The target is a DUF3168 domain-containing protein from Bacteroides thetaiotaomicron: MSHYEASKEIRGVLLDDASIMEAVGDNVFPLVADEGTEGDYITLQRDGFIQDTTKMGVARRDPYVYVCVVSADSQRSQDIAGLVVKALEGRYTDPEMEIRLEDDTEEYEAGKYIQVMKFLVRL

The starting binder is a nanobody (VHH): QLQLVESGGGLVQAGGSLRLSCTASGSTQDMGWFRQGPGKEREFVAVISRSGGTTYYVDSVKGRFTISRDNAKNTLYLQMNSLKSEDTAVYYCAAERITIYDFYEYWGKGTRVTVSS

Here is the predicted structure of the unmutated complex.
Amino acid sequence: MSHYEASKEIRGVLLDDASIMEAVGDNVFPLVADEGTEGDYITLQRDGFIQDTTKMGVARRDPYVYVCVVSADSQRSQDIAGLVVKALEGRYTDPEMEIRLEDDTEEYEAGKYIQVMKFLVRL
Amino acid sequence: QLQLVESGGGLVQAGGSLRLSCTASGSTQDMGWFRQGPGKEREFVAVISRSGGTTYYVDSVKGRFTISRDNAKNTLYLQMNSLKSEDTAVYYCAAERITIYDFYEYWGKGTRVTVSS
């Protein structure tokens, strides 16, 4: 499964999750949020650095996907990040894959708290 | 906007050791080292995840080089042991940083390592 396909699968899982839908609605975007987006949102980013720039990445066939939760409220960003981890981690059968949180960090930029989560998608 | 500044390069005899440092002006995701030898293309050396739990090395440096990072200081390290003449290169620090707008890769200007026999 390519990184691109993995991002699409993860977005599908998030949009199908009732708790995520309650928290952010349809505000789950590839790359960047739509212009004029209000409220909290989630973006999905590719891991280009390790997979694009390292020749040794050939040993890693499983894609990584960054999932970022953005909120003006620190606690809210953390709560939504918890919902994301709960929605994503586990084993799936259609397609067959396993999703695990590998790393996370908290960032603050432009008045927003950003929970940056790096997920490994194993085939 | 993120600045990466390498240091620690210099002249060292074969079999010797050097430690390279790269200080970032802010927090980063994965970080790595690349190098460009005389008349060669830039090549991957090592990469380390944000947590430090995942590392990868090019085969030619495995067992001799160790990548590490100190996130409190926004600093990446490369411990280079058992240096060989073929390790002579300009070493570049690279980093990923996630923003609310996009995903960015940043590069330092490099630090020169010369290994003499």

The site spans several target strands and their loops. It offers hydrophobic surface at F49, I50, Y66 and I114, beside an acidic stretch that includes D103, E107 and E109. Residues are numbered sequentially along each chain, not by an antibody scheme. All structures and outcomes come from a prediction model, and none was measured at the bench.

## Positions 49 and 96

What do S49R in the binder's CDR2 and E96N in its CDR3 do?

They make binding much less likely, by the model. S49 only grazes target D103, but E96 lies against target F49 and hydrogen-bonds to Y66 and the backbone of F49 and I50. The variant has no reliable pose, so either lost bonds or arginine's bulk could be responsible.

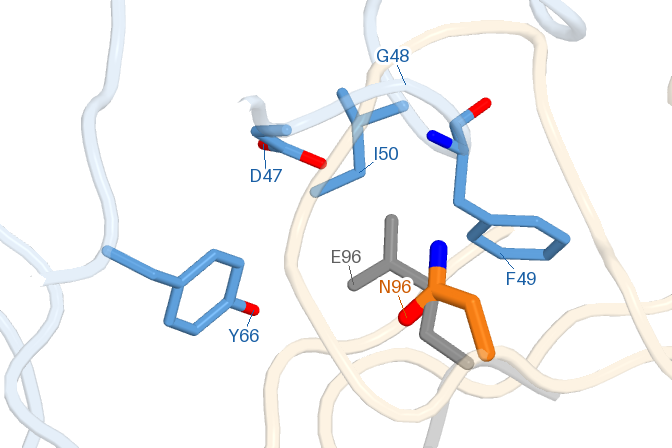
E96N overlaid on the earlier pose near target F49, I50 and Y66, with the old side chain gray, the new one orange and target residues blue. In every panel, a dashed line is a polar contact in that particular model; a bond that most other predictions lack is treated as absent in the text.

## Positions 100 and 103

How do I100L and F103L in CDR3 fare?

The model finds this variant more likely to bind, and it becomes the best design so far. Where I100 rested on target I114, L100 also reaches V70, E109 and K112, with a backbone hydrogen bond to E109. L103 keeps target Y66 and adds G48 and a backbone bond to R46, which also forms a salt bridge with binder D102. The loop seems to fit more closely, though neither leucine can be credited alone.

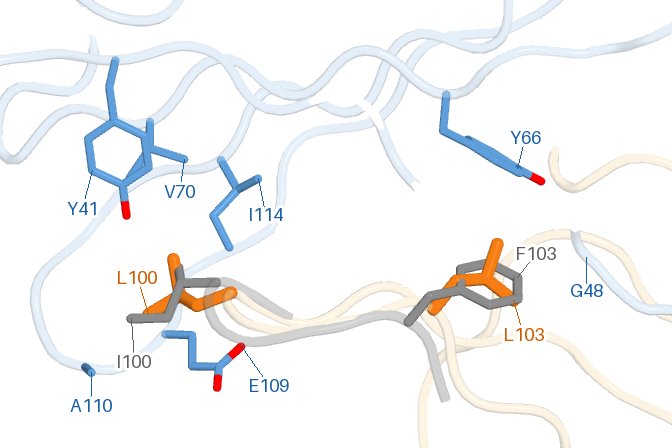
I100L and F103L among target G48, Y66, V70, E109 and I114.

## Position 102

What happens when D102G removes a CDR3 side chain?

Binding is predicted to be more likely, and the mutation is carried forward. The salt bridge to target R46 disappears, but binder I98 gains contact with target C68, and binder E96 bonds to the backbone of target G48. Glycine's flexibility may let the loop settle.

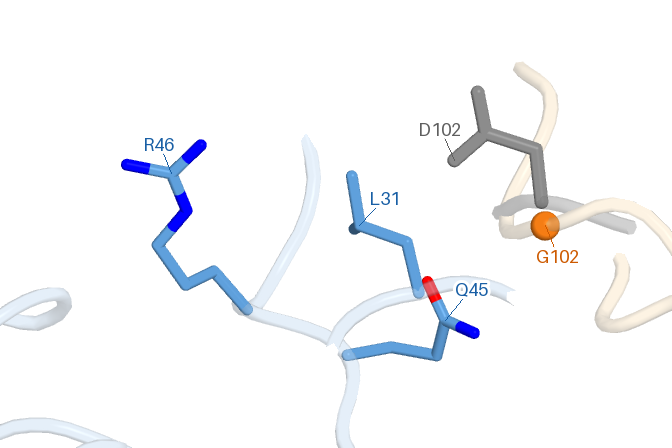
D102G near target L31, Q45 and R46.

## Positions 56 and 102

How about Y56F, just past CDR2, with G102E?

By the model, this variant is less likely to bind than the best design so far. Y56 leans on target R61, whereas F56 merely brushes A59. E102 hardly reaches target Q45, so it may cost flexibility for little return.

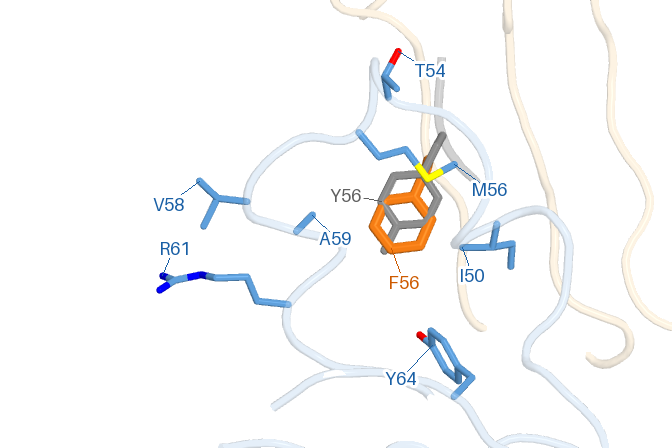
Y56F near target I50, A59 and R61.

## Positions 32 and 50

What comes of G32R, next to CDR1, and R50L in CDR2?

The predicted chance of binding is about the same, and neither is kept. R32 adds a salt bridge to target D47 and contact with F49, while L50 keeps target T105 but leaves D103. Gains and losses may cancel.

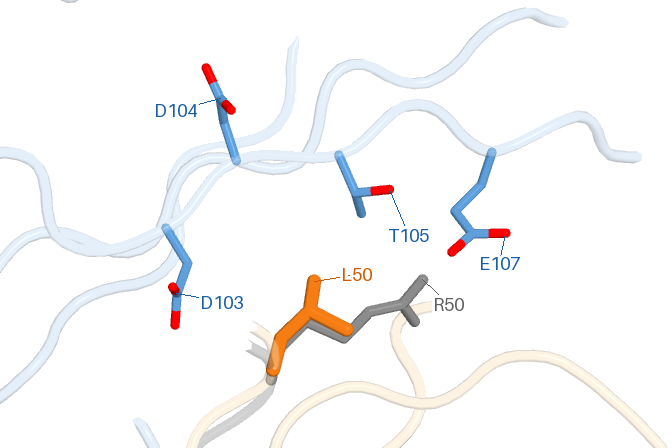
R50L beside target D103, T105 and E107.

## Positions 50 and 96

What is the effect of R50Y with E96V?

The model rates binding about as likely, so the best design so far stands. Y50 still covers target T105. V96 gives up the bond to the target's G48 backbone and lies against F49, suggesting that hydrophobic contact can substitute here.

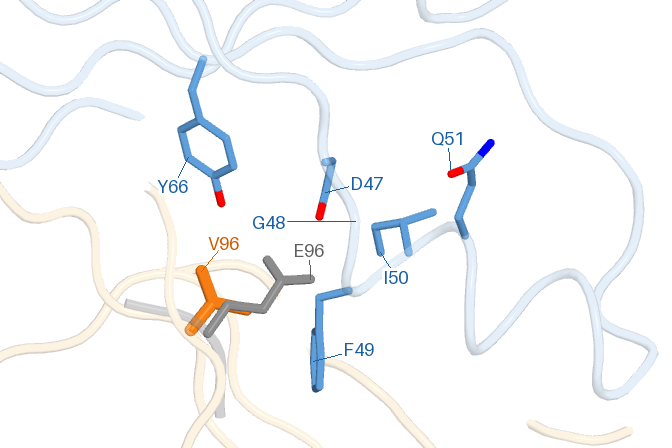
E96V near target G48, F49 and Y66.

## Positions 54 and 105

Where do T54S in CDR2 and E105S in CDR3 lead?

Modelled binding is no more or less likely, and the pair is set aside. Serine preserves threonine's hydroxyl and its hydrogen bond to target E102. S105 loses a bond to the target's F49 backbone but still touches that residue.

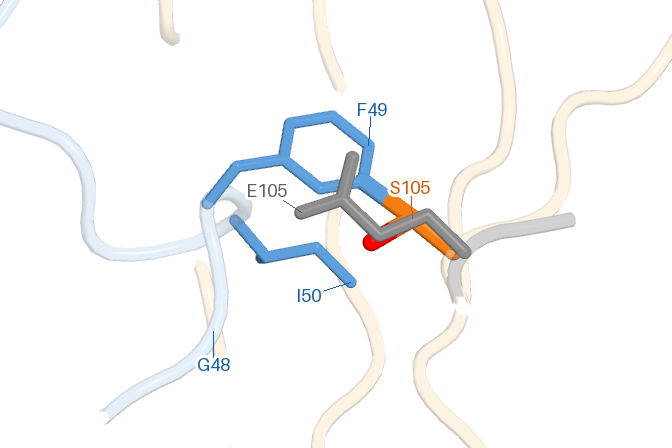
E105S beside target G48, F49 and I50.

## Positions 94 and 100

How does A94V, at the base of CDR3, do with L100N?

The variant is far less likely to bind, by the model. Position 94 shifts from target I50 to F49, while N100 gives up leucine's close contacts with target V70, E109, K112 and I114. A polar amide probably suits that patch poorly, although valine may contribute.

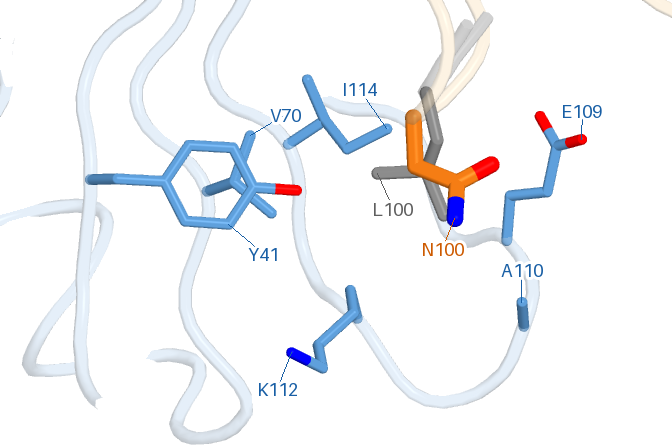
L100N among target V70, E109, K112 and I114.

## Positions 47 and 49

What follows from V47H and K replacing S49 (S49K), around the start of CDR2?

Binding becomes much less likely, and the model cannot place the nanobody with confidence. V47 had rested on target I50, and S49 lay near target K118. Lost hydrophobic contact, crowding and repulsion between lysines are all plausible causes.

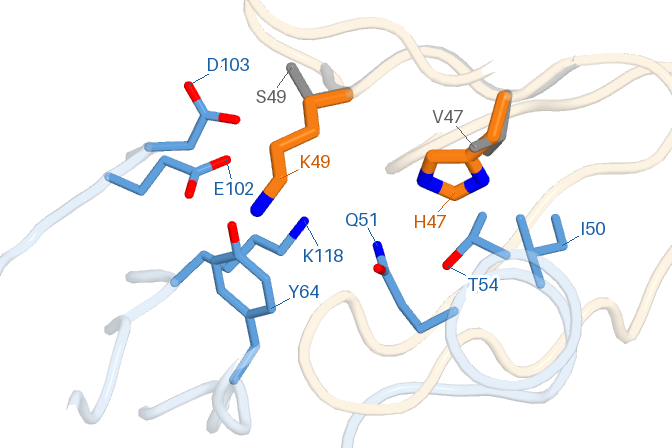
V47H and S49K overlaid on the earlier pose near target I50, D103 and K118.

## Positions 99 and 102

What do T99G and G102D do in CDR3?

They leave the nanobody far less likely to bind, by the model. Both positions only skim the target before and after, and binder L100 loses target V70. The contacts explain little of so large a drop, which may reflect loop shape.

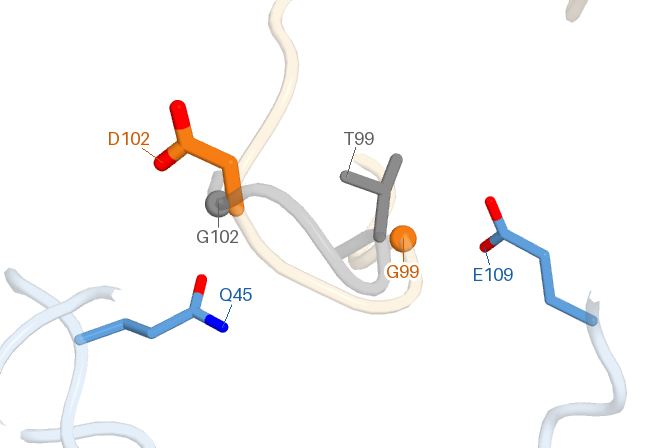
G102D and T99G near target Q45 and E109.

## Position 28

How does T28N in CDR1 fare?

The model makes binding much less likely. T28 had no steady partner, and N28 gains a hydrogen bond to target E107. However, binder S27 loses its own bond to E107, and binder Q29 leaves target Y66 and T105. The new contact seems to come at its neighbors' expense.

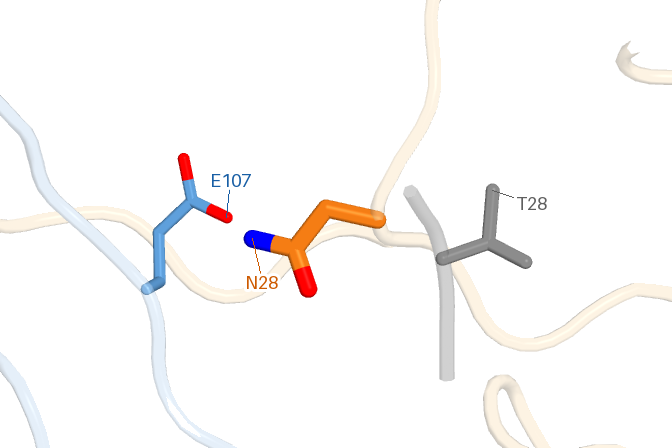
T28N beside target E107.

## Position 96

What happens when E96D shortens the side chain by one carbon?

Binding is predicted to be far less likely, with no dependable pose. E96 had reached the backbone of target G48. Since the valine variant manages without that bond, the trouble may be a short, charged side chain held beside hydrophobic target F49.

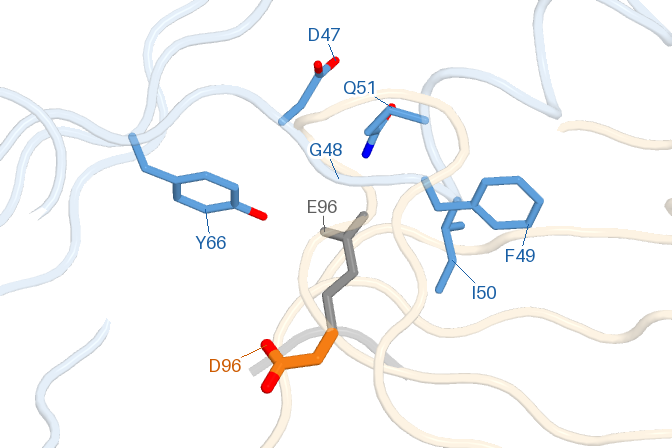
E96D overlaid on the earlier pose near target D47, G48 and F49.

## Positions 32 and 100

How about G32A with L100W?

This variant is much less likely to bind, by the model, and its placement is uncertain. G32 lay close to target I50, and L100 fitted against target V70, E109, K112 and I114. Tryptophan may be too large, but its effect is not isolated.

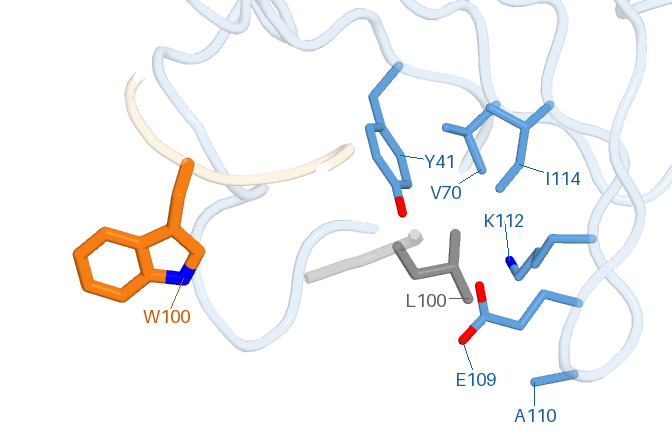
L100W overlaid on the earlier pose among target V70, K112 and I114.

## Position 105

What does E105T do?

The modelled likelihood of binding hardly moves, and E105 stays. Threonine loses the bond to the target's F49 backbone and most contact with that residue, suggesting that position 105 contributes little.

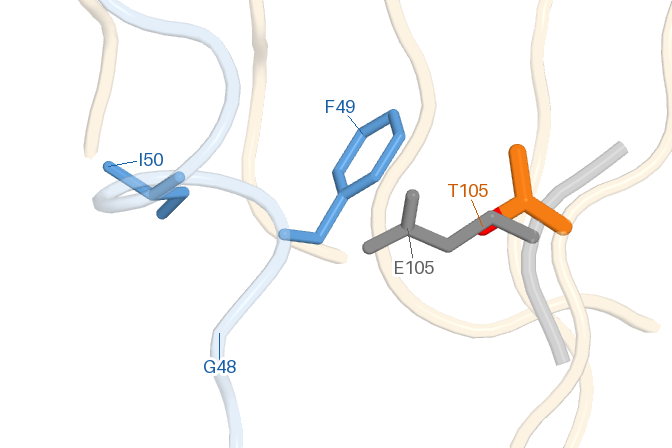
E105T beside target G48, F49 and I50.

## Positions 99 and 103

What results from T99D and L103F?

The model finds binding far less likely and offers no trustworthy pose. T99 sat near target E109, which could repel aspartate. L103 lay on target Y66, as phenylalanine did in the starting design, so the ring alone is not an obvious explanation.

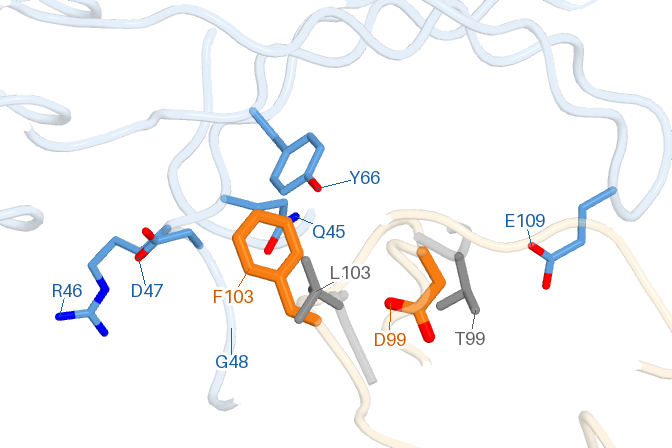
L103F and T99D overlaid on the earlier pose near target Y66 and E109.

## Positions 28 and 50

How does T28N do alongside R50H?

Together they make binding more likely, by the model, and give a new best design so far. N28 makes a backbone hydrogen bond to target E107, and H50 makes one to target D103 while staying on T105. Binder R97 gains a salt bridge to target E107, and binder S27 and Q29 keep their bonds. Histidine appears to change how asparagine is accommodated, though R50H is not tested alone.

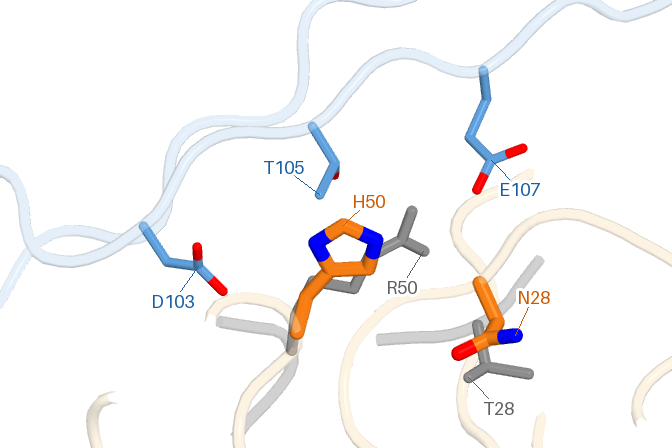
R50H and T28N beside target D103, T105 and E107.

## Positions 27 and 54

What about S27Y in CDR1 with T54R?

Binding is much less likely in the model, which settles on no clear pose. S27 had bonded to target E107, and T54 lay near target Y64 and E102. Either larger side chain might crowd the interface.

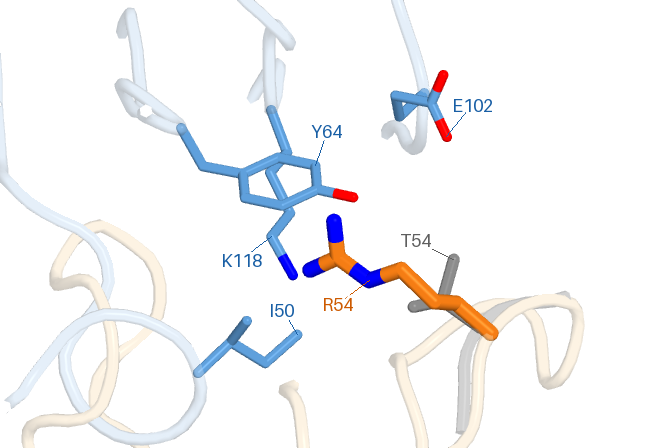
T54R overlaid on the earlier pose near target Y64, E102 and K118.

## Positions 56 and 100

How do Y56E and L100R fare?

By the model, the variant is far less likely to bind, and its pose is unreliable. Y56 had covered target I50 and R61, and L100 target E109, K112 and I114. Charged replacements probably cannot reproduce that packing.

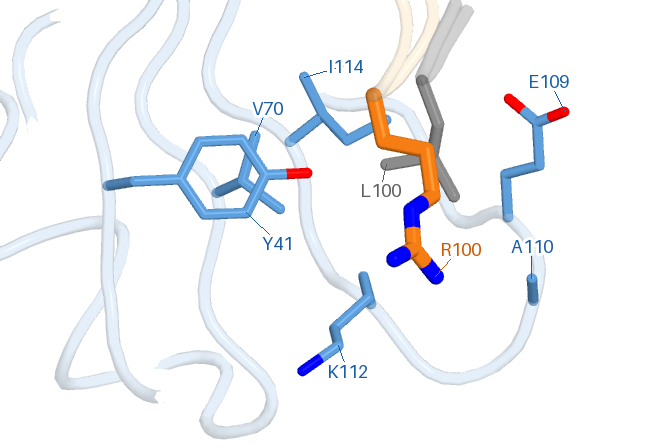
L100R near target E109, K112 and I114.

## The overall best design

The best design carries T28N, R50H, I100L, D102G and F103L, and is predicted to be far more likely to bind than the start: QLQLVESGGGLVQAGGSLRLSCTASGSNQDMGWFRQGPGKEREFVAVISHSGGTTYYVDSVKGRFTISRDNAKNTLYLQMNSLKSEDTAVYYCAAERITLYGLYEYWGKGTRVTVSS

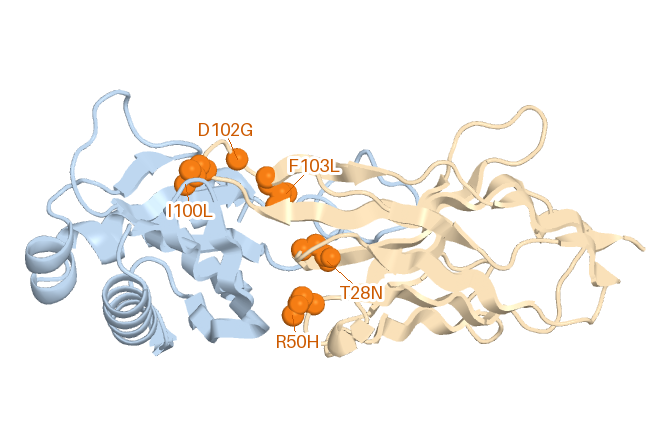
The final complex, with the target pale blue, the binder pale orange and side chains that differ from the start as orange spheres.

## What this target wants

The predictions favor hydrophobic cover for target F49 and I50, supplied by binder F34, V47, Y56 and A94. In CDR3, they favor medium aliphatic side chains: I98 and L103 on target Y66, and L100 against target K112 and I114. Glycine suits binder position 102, and glutamate or possibly valine suits 96.

Along the target's acidic stretch, they favor polar partners: binder S27, Q29 and R97 around target E107, with N28 when H50 accompanies it. Binder D30 pairs with target K118, while binder position 105 tolerates small polar residues.

The predictions disfavor E96D and T28N on its own. Less certainly, because the mutations came in pairs, they also disfavor polar or very large residues at binder position 100, long basic ones at 49, replacing T99 or Y56, and added bulk at 27 or 54.